The target is a nucleic acid-binding protein from Actinomycetes.

Target sequence: MTRFVIGADVAFRLAAERSAVDAGHQLVAPTLLRSQLLTQLYQAVRRGELTKKEADGRLDYVRSLRIRLLGDRVLQAVAWRIADQLGWPDTYDAEYVALTQLQADAFVTLDTALADAVRDLVTVAPYDALS

Starting nanobody (VHH), numbered sequentially rather than by an antibody scheme: QVQLQESGGGLVQAGGSLRLSCAASGNISSFVSIGWYRQAPGKEREFVAGIIVGVIFYADSVKGRFTISRDNAKNTVYLQMNSLKPEDTAVYYCAARDRGGGLPYWGQGTQVTVSS

Modelled complex:
Amino acid sequence: MTRFVIGADVAFRLAAERSAVDAGHQLVAPTLLRSQLLTQLYQAVRRGELTKKEADGRLDYVRSLRIRLLGDRVLQAVAWRIADQLGWPDTYDAEYVALTQLQADAFVTLDTALADAVRDLVTVAPYDALS
Amino acid sequence: QVQLQESGGGLVQAGGSLRLSCAASGNISSFVSIGWYRQAPGKEREFVAGIIVGVIFYADSVKGRFTISRDNAKNTVYLQMNSLKPEDTAVYYCAARDRGGGLPYWGQGTQVTVSS
């Protein structure tokens, strides 16, 4: 059983492609994922890239992935430490990295700049590791 | 390859104390994080205490009762557990993450049983 933290970009891609995740993997993410995914889908509908019905279907697909969502005080404290250590302007990405430190084996992101910035702190796995 | 070995678990009465040790085969000063997790039967593994990116953190359930410390010369991390409660009963694991971004290392675990 491999536990992966996934970014909002990864959740968006899984939903868009309806890609399967290997049953031997467990997905985790900060509760922040919920808001980030919702806003990205809303914006896609506003841009005319999706209908509302399609966005609802993608939200349902993400819910079916049974991602364990976490947002406790220890996660927040570790995220603050990481953002401060890396000199980041906010804590959003740091929540994903902190959760990887606390609860997972590896972090999956499509953002190559983020992956490079955090490779010394956590294992970064490619998208294809999920299948 | 880093190996982690826990010791110091056992059976103890509620209100008692235990000290867990985690001996590492490698240099613990090279770890970006090292700490303690626990898992009770039928429950998910949970964070207990750790030294993460140079700072000590505790889960709320153990704060004030447990103290994490390390001895770099002995490559050992300790968990001093005081005022133990039956709900602290679990297998306690040591885990570490190297600065190079590799997968975390896990020990085999040590059983702690707190009887009322």

Every structure and binding effect described here is computed, not measured.

## Candidate 1: S33N, V55L, A59L

In the starting nanobody, the first reference, S33 in CDR1 hydrogen-bonds to target Q101. In CDR2, V55 rests against target R81 and A59 grazes target V74. When S33N, V55L and A59L are introduced, predicted binding declines, and the reference stays.

N33 bonds to the backbone of target Q101, and the leucines make much the same contacts as their predecessors. Elsewhere, binder E44 loses its salt bridge to target R3, and binder V53 its packing against target R81. The larger side chains may shift the fit, but none can be singled out.

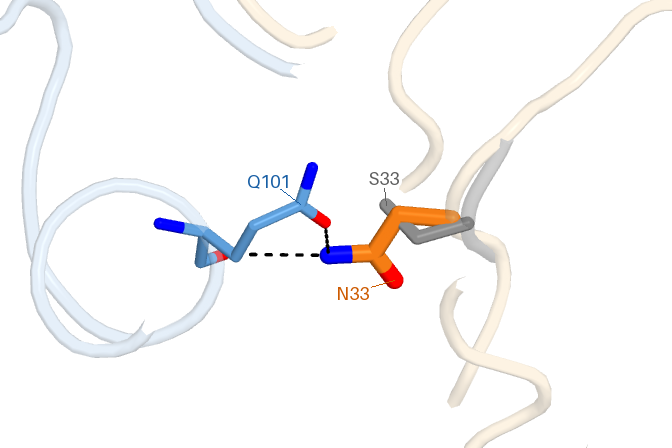
S33N beside target Q101, with the old side chain in gray, the new one in orange and the target in blue. In every panel, a dashed line is a polar contact in that particular model; the discussion ignores those that don't recur across predictions.

## Candidate 2: S33T, F57Y, G102I

S33T changes the partner of target Q101, and F57Y adds a hydroxyl to the CDR2 ring lying against target A77, V78 and R81. G102I replaces a CDR3 glycine whose backbone bonds to target T123. Once assessed, this binder is predicted to underperform the reference by a wide margin and is dropped.

No reliable complex emerges, so there are no new contacts to show which substitution is responsible.

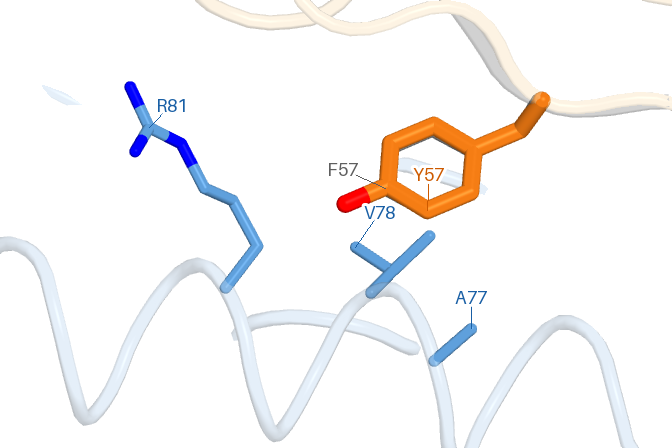
F57Y overlaid on the reference pose, with target A77, V78 and R81.

## Candidate 3: S33L, F57Y

S33L replaces the serine that bonds to target Q101, while F57Y again alters the ring on target A77, V78 and R81. The computed verdict is greatly reduced binding, and neither is kept.

The binder cannot be placed with confidence. Leucine has no side-chain group for hydrogen bonding, and tyrosine may push a hydroxyl into a largely nonpolar contact. Either could account for the loss.

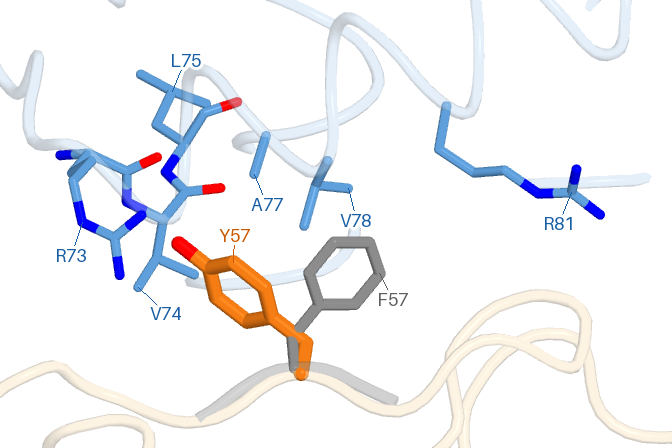
F57Y overlaid on the reference pose, among target residues including V74, A77, V78 and R81.

## Candidate 4: F57W

F57W alone enlarges the ring that sits on the target helix at A77, V78 and R81. The substitution severely compromises predicted affinity and is discarded.

The model finds no convincing binding mode, and here the effect belongs to one position. Being aromatic is evidently not enough: the site probably fits phenylalanine too closely to take the larger indole.

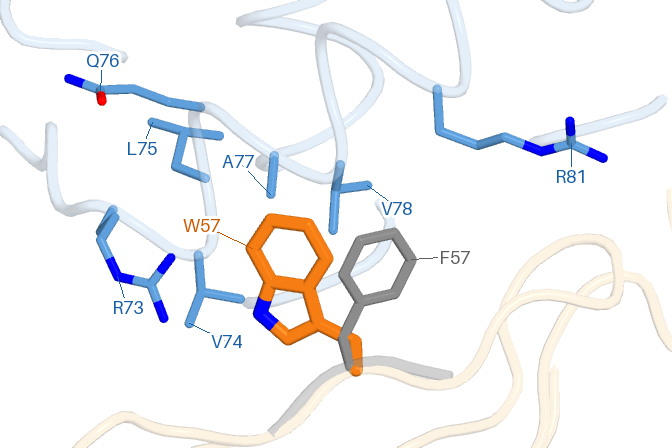
F57W overlaid on the reference pose, with target R73 through V78 and R81.

## Candidate 5: V55E

V55E puts an acid in place of the CDR2 valine that leans on target R81. Scoring against the target places its predicted binding above the reference, and this candidate becomes the new reference.

E55 still packs against target R81 and now also forms a salt bridge with it. Glutamate likely suits the spot because its methylene groups preserve the packing while its carboxylate pairs with the arginine's positive charge.

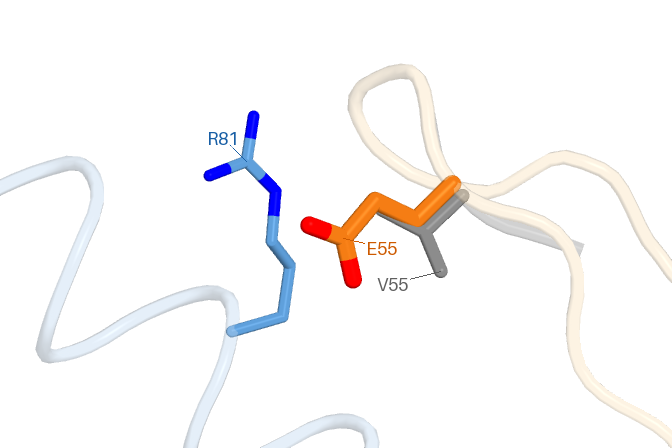
V55E beside target R81.

## Candidate 6: S33Y, G102R, P104L

S33Y enlarges the CDR1 residue bonded to target Q101. In CDR3, G102R replaces the glycine whose backbone bonds to target T123, and P104L the proline that brushes target A104 and D105. When these enter the reference, predicted binding falls steeply, so they are set aside.

No dependable pose is found. Crowding at binder position 33 or 102 is plausible, as is a change in CDR3 shape.

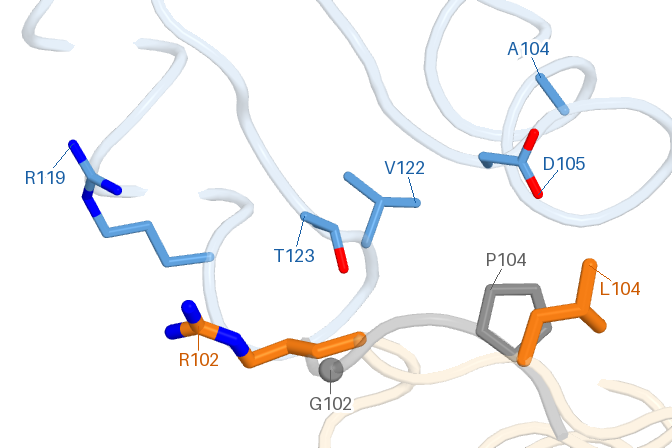
G102R and P104L with target A104, D105, R119, V122 and T123.

## Candidate 7: P104N

P104N changes only the CDR3 proline in light contact with target A104 and D105. On assessment, the binder is predicted to underperform the reference, and the proline stays.

N104 touches the same residues just as lightly, but its neighbors change. Binder G101 loses its backbone-to-backbone bond with target T123, and binder L103 loses both its backbone bond to that threonine and its packing on target D105. Binder R97 gains contact with target V122. Proline's rigid ring probably holds the loop in a shape that lets nearby residues bind.

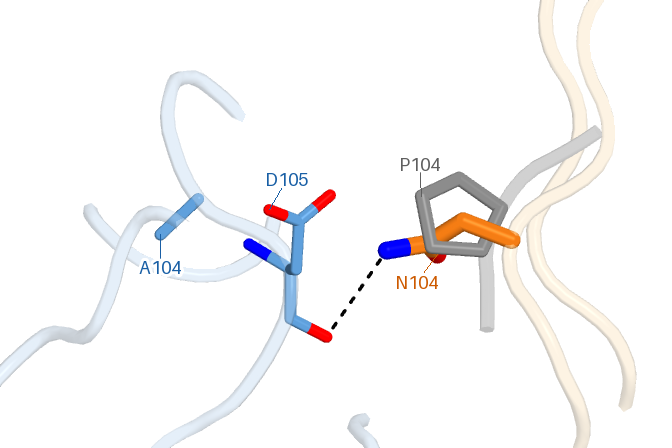
P104N beside target A104 and D105.

## Candidate 8: F57Y, R97Y

F57Y modifies the ring against target A77, V78 and R81. R97Y replaces the CDR3 arginine that bonds to the backbone of target T100 and A104 and lies against target Q101. The verdict is a large drop in predicted binding, and the reference is unchanged.

The placement is too uncertain to read. Tyrosine is unlikely to reproduce arginine's bonds to backbone carbonyls, but F57Y also appears in earlier steep losses, so the blame cannot be divided.

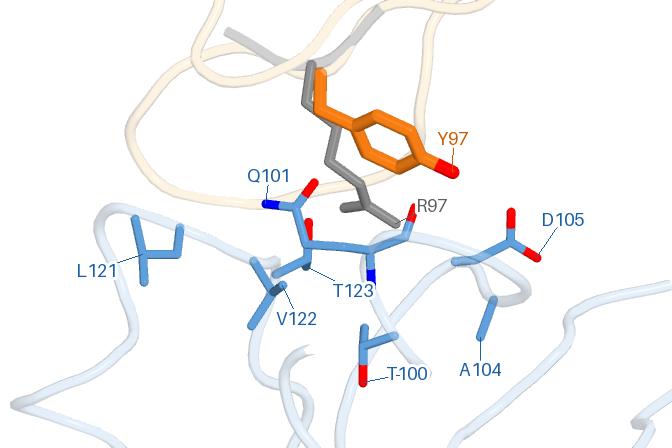
R97Y overlaid on the reference pose, with target residues including T100, Q101, A104 and D105.

## Candidate 9: D98E, G101N, G102S

D98E, G101N and G102S all fall in CDR3. D98 has no lasting contact with the target, while both glycines bond to target T123 through their backbones. Together the substitutions boost predicted affinity, and all pass into the new reference.

E98 just reaches target D120, and S102 keeps the backbone bond to target T123. N101 pairs its backbone with that of target R119, packs against target R119 and T123, and bonds to the backbone of target V124. This broader hold may explain the gain, though no substitution is tested alone.

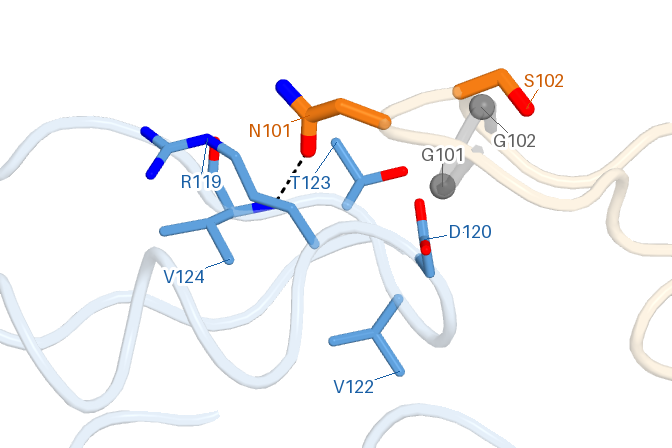
G101N and G102S with target R119, D120, V122, T123 and V124.

## Candidate 10: I52F, V53W

I52F and V53W bring aromatic rings into CDR2. I52 sits against target V78 and Q101, while V53 touches target Q85 and bonds through its backbone to target R81. Scoring puts predicted binding far below the reference, and the pair is dropped.

No trustworthy complex results. This part of the loop already lies against the target and may lack room for one or both rings.

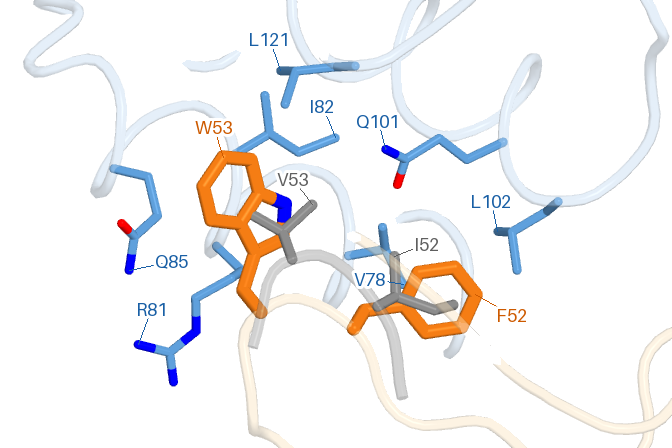
I52F and V53W with target residues including V78, R81, Q85 and Q101.

## Candidate 11: S33R, F57D, S102T

S33R replaces the serine bonded to target Q101, F57D the ring on target A77, V78 and R81, and S102T the serine whose backbone bonds to target T123. With these introduced, modelled binding declines sharply, and none is retained.

The model cannot settle on a pose. Although aspartate could in principle pair with target R81, it gives up the ring's nonpolar surface, and arginine may be too long for binder position 33.

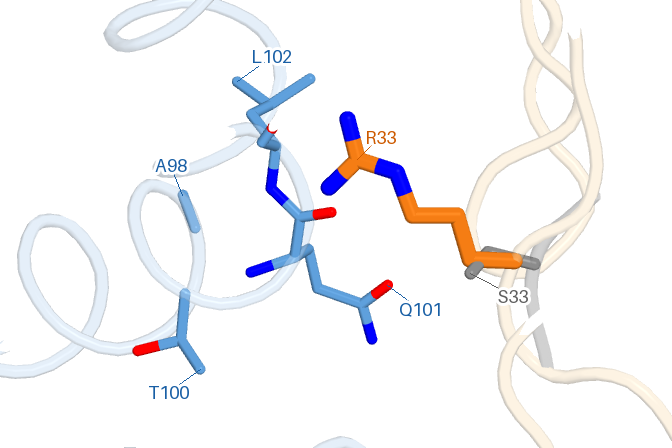
S33R overlaid on the reference pose, with target A98, T100, Q101 and L102.

## Candidate 12: E55A, S102H, L103H

E55A shortens a residue that, in this reference, packs against target R81 without a salt bridge. S102H and L103H replace residues whose backbones bond to target T123, with L103 also resting on target D105 and T123. Assessed as a whole, the binder is predicted to perform like the reference, which stays.

A55 still touches target R81, and both histidines keep the backbone bonds. H103 lacks the leucine's packing, and binder R97 loses its bond to the backbone of target D105. The contacts do not explain why these losses cost so little.

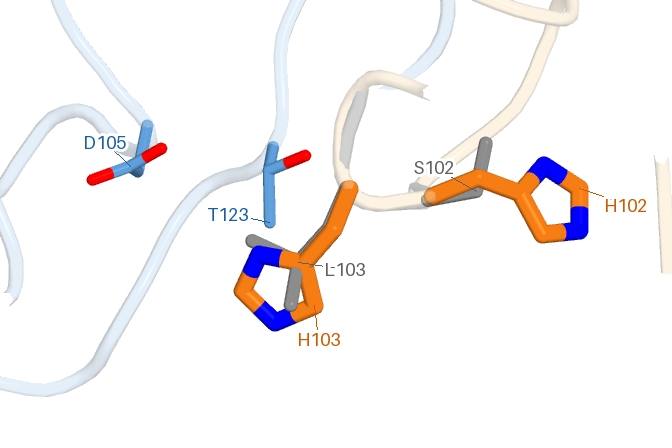
S102H and L103H with target D105 and T123.

## Candidate 13: R97D, S102Q

R97D reverses the charge of the residue bonded to the backbone of target T100, A104 and D105. S102Q lengthens the residue whose backbone bonds to target T123. The substitutions badly compromise expected affinity and are not kept.

There is no credible pose to inspect. R97D is the likelier cause, since aspartate is short, cannot donate hydrogen bonds to carbonyls, and may be repelled by target D105.

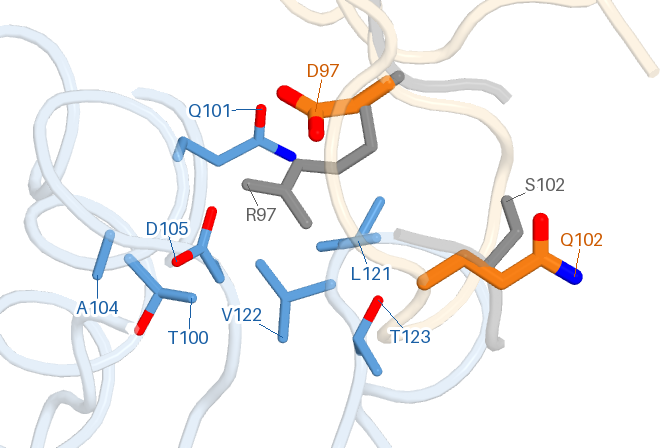
R97D and S102Q overlaid on the reference pose, with target residues including T100, A104, D105 and T123.

## Candidate 14: N101G, L103F

N101G restores glycine where asparagine contacts target R119, T123 and V124. L103F replaces the leucine lying on target D105 and T123. Scoring ranks the pair above the reference in predicted binding, and both are carried forward.

G101 keeps the backbone pairing with target R119 and bonds to target T123, so that pairing does not need asparagine. F103 retains the leucine's contacts and extends to target T2 and A106. Farther away, target R73 gains a bond to the backbone of binder Y58 and packing from binder D60, but also has the like-charged binder K63 nearby. Binder I52 loses contact with target Q101. The ring's wider coverage is a plausible source of the gain, although N101G may contribute.

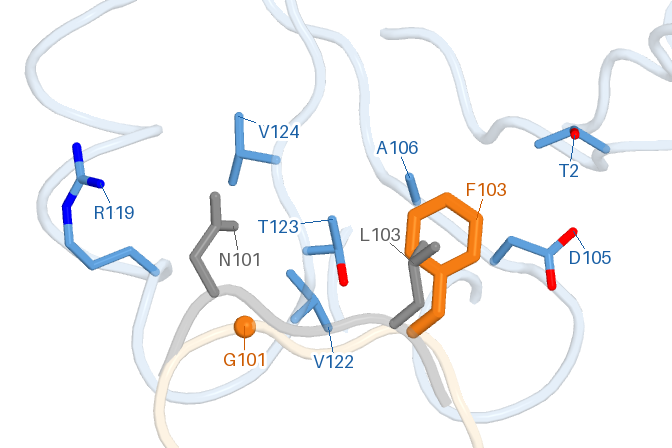
N101G and L103F with target residues including T2, D105, A106, R119 and T123.

## Candidate 15: Y58R, R99Q, S102Q

Y58R changes the CDR2 residue whose backbone bonds to target R73. In CDR3, R99Q replaces an arginine that skims target D120 and L121, and S102Q a serine whose backbone bonds to target T123. The predicted verdict is reduced binding, and the reference stands.

R58 loses the bond and only grazes target V74. Q99 brushes target D120, binder Q102 keeps its backbone bond, and binder F103 no longer packs against target T2. Adding positive charge near target R73, or removing it near target D120, could be unfavorable.

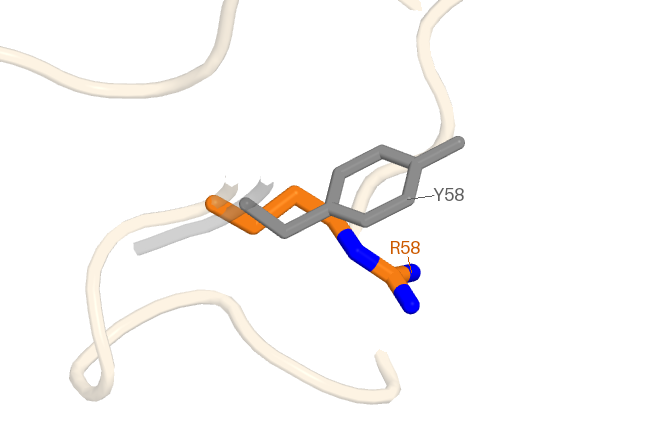
Close-up of Y58R, with no target residue near enough to draw.

## Candidate 16: I52P

I52P puts proline in place of the CDR2 isoleucine that meets target V78. When it is introduced, predicted binding drops heavily, so isoleucine remains.

No well-defined complex is obtained. Proline removes a backbone NH and restricts the chain, so it may distort CDR2 as well as sacrifice the nonpolar contact.

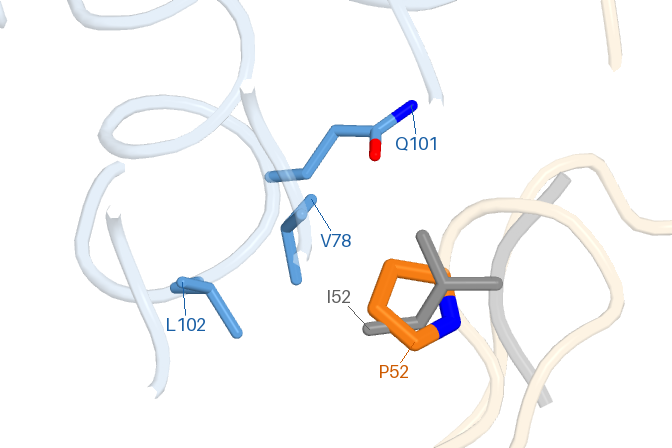
I52P with target V78, Q101 and L102.

## Candidate 17: Y58F

Y58F removes the hydroxyl from the tyrosine whose backbone bonds to target R73. On assessment, the binder roughly matches the reference in predicted binding, and the substitution is not adopted.

F58 lacks that bond and only skims target V74. Neither the hydroxyl nor the bond seems to matter much, which suggests that the decline in candidate 15 has another cause.

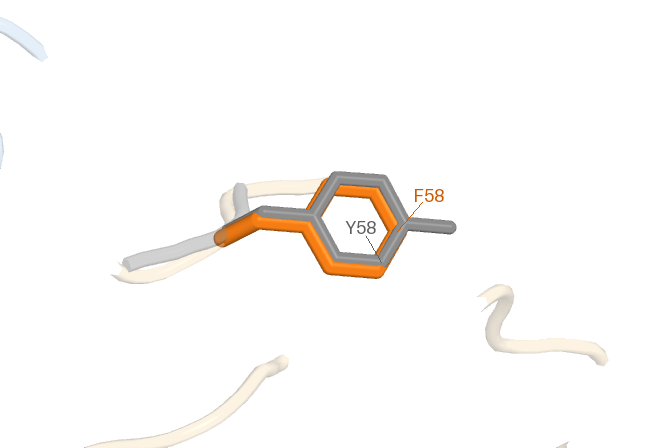
Close-up of Y58F, with no target residue near enough to draw.

## Candidate 18: I52R, G101N

I52R puts a charge where isoleucine rests on target V78. G101N replaces the glycine whose backbone bonds to target R119 and T123. The substitutions strongly compromise predicted affinity and are discarded.

The binder is modelled in a different pose. R52 lies against target W88, A113 and L114 and forms a salt bridge with target D93, while N101 brushes target Q36, Q40 and Q43. Since N101 fits the original site in candidate 9, the arginine is the likelier cause. A new salt bridge means little if the original interface is lost.

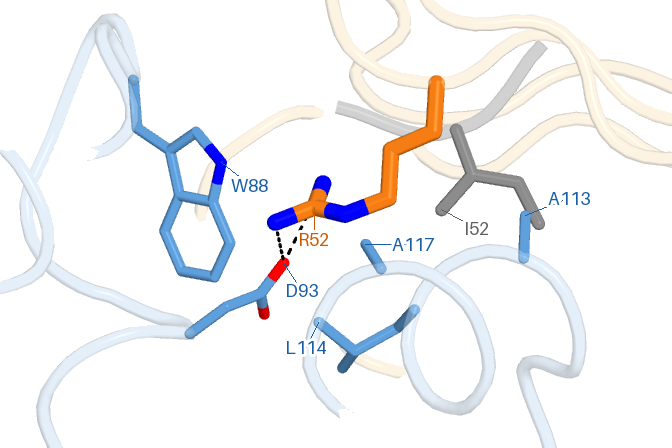
I52R with target W88, D93, A113, L114 and A117, the reference binder overlaid on the candidate's pose.

## The final design

The best design overall is candidate 14: QVQLQESGGGLVQAGGSLRLSCAASGNISSFVSIGWYRQAPGKEREFVAGIIVGEIFYADSVKGRFTISRDNAKNTVYLQMNSLKPEDTAVYYCAARERGGSFPYWGQGTQVTVSS

It differs from the start by V55E, D98E, G102S and L103F. Its predicted binding is far better than the starting nanobody's, and its interface is modelled with confidence.

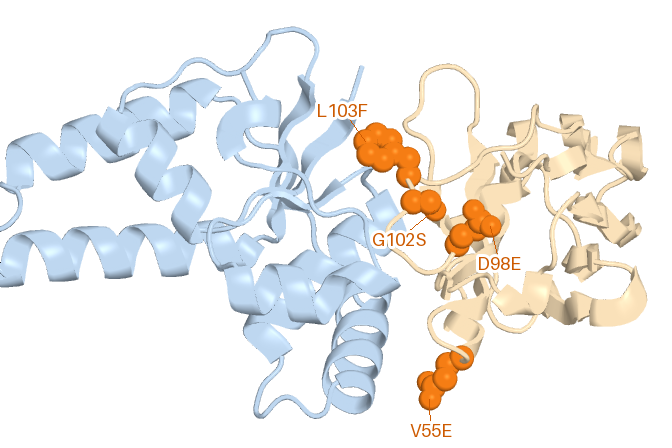
The whole final complex, with the target in pale blue, the binder in pale orange and the side chains that differ from the start as orange spheres.

## What the target wants

Along the target helix from R73 to Q85, the predictions favor closely fitting nonpolar side chains flanked by acids. Binder I52 and F57 cover target V78, and glutamate at binder position 55 improves on valine beside target R81, though alanine is tolerated in one combination. The framework contributes contacts that no candidate tests: Y37 and F47 on target L102, E44 with target R3 and R68, and D60 with target R73.

Around target Q101, the predictions favor keeping the small, polar binder S33 and the long hydrogen-bond donor R97, although neither is ever changed alone. Further along CDR3, the hold on target R119, D120 and T123 comes largely from the binder's backbone. Binder positions 101 and 102 accept some variety, with glycine and serine in the best design. Phenylalanine at 103 offers broad packing, and proline at 104 appears to support the loop.

The predictions argue against tryptophan at binder position 57, proline at 52 and asparagine at 104, each tested alone. With less certainty, because they come only in combinations, they also disfavor tyrosine or aspartate at 57, large side chains at 52 and 53, and replacing S33 or R97.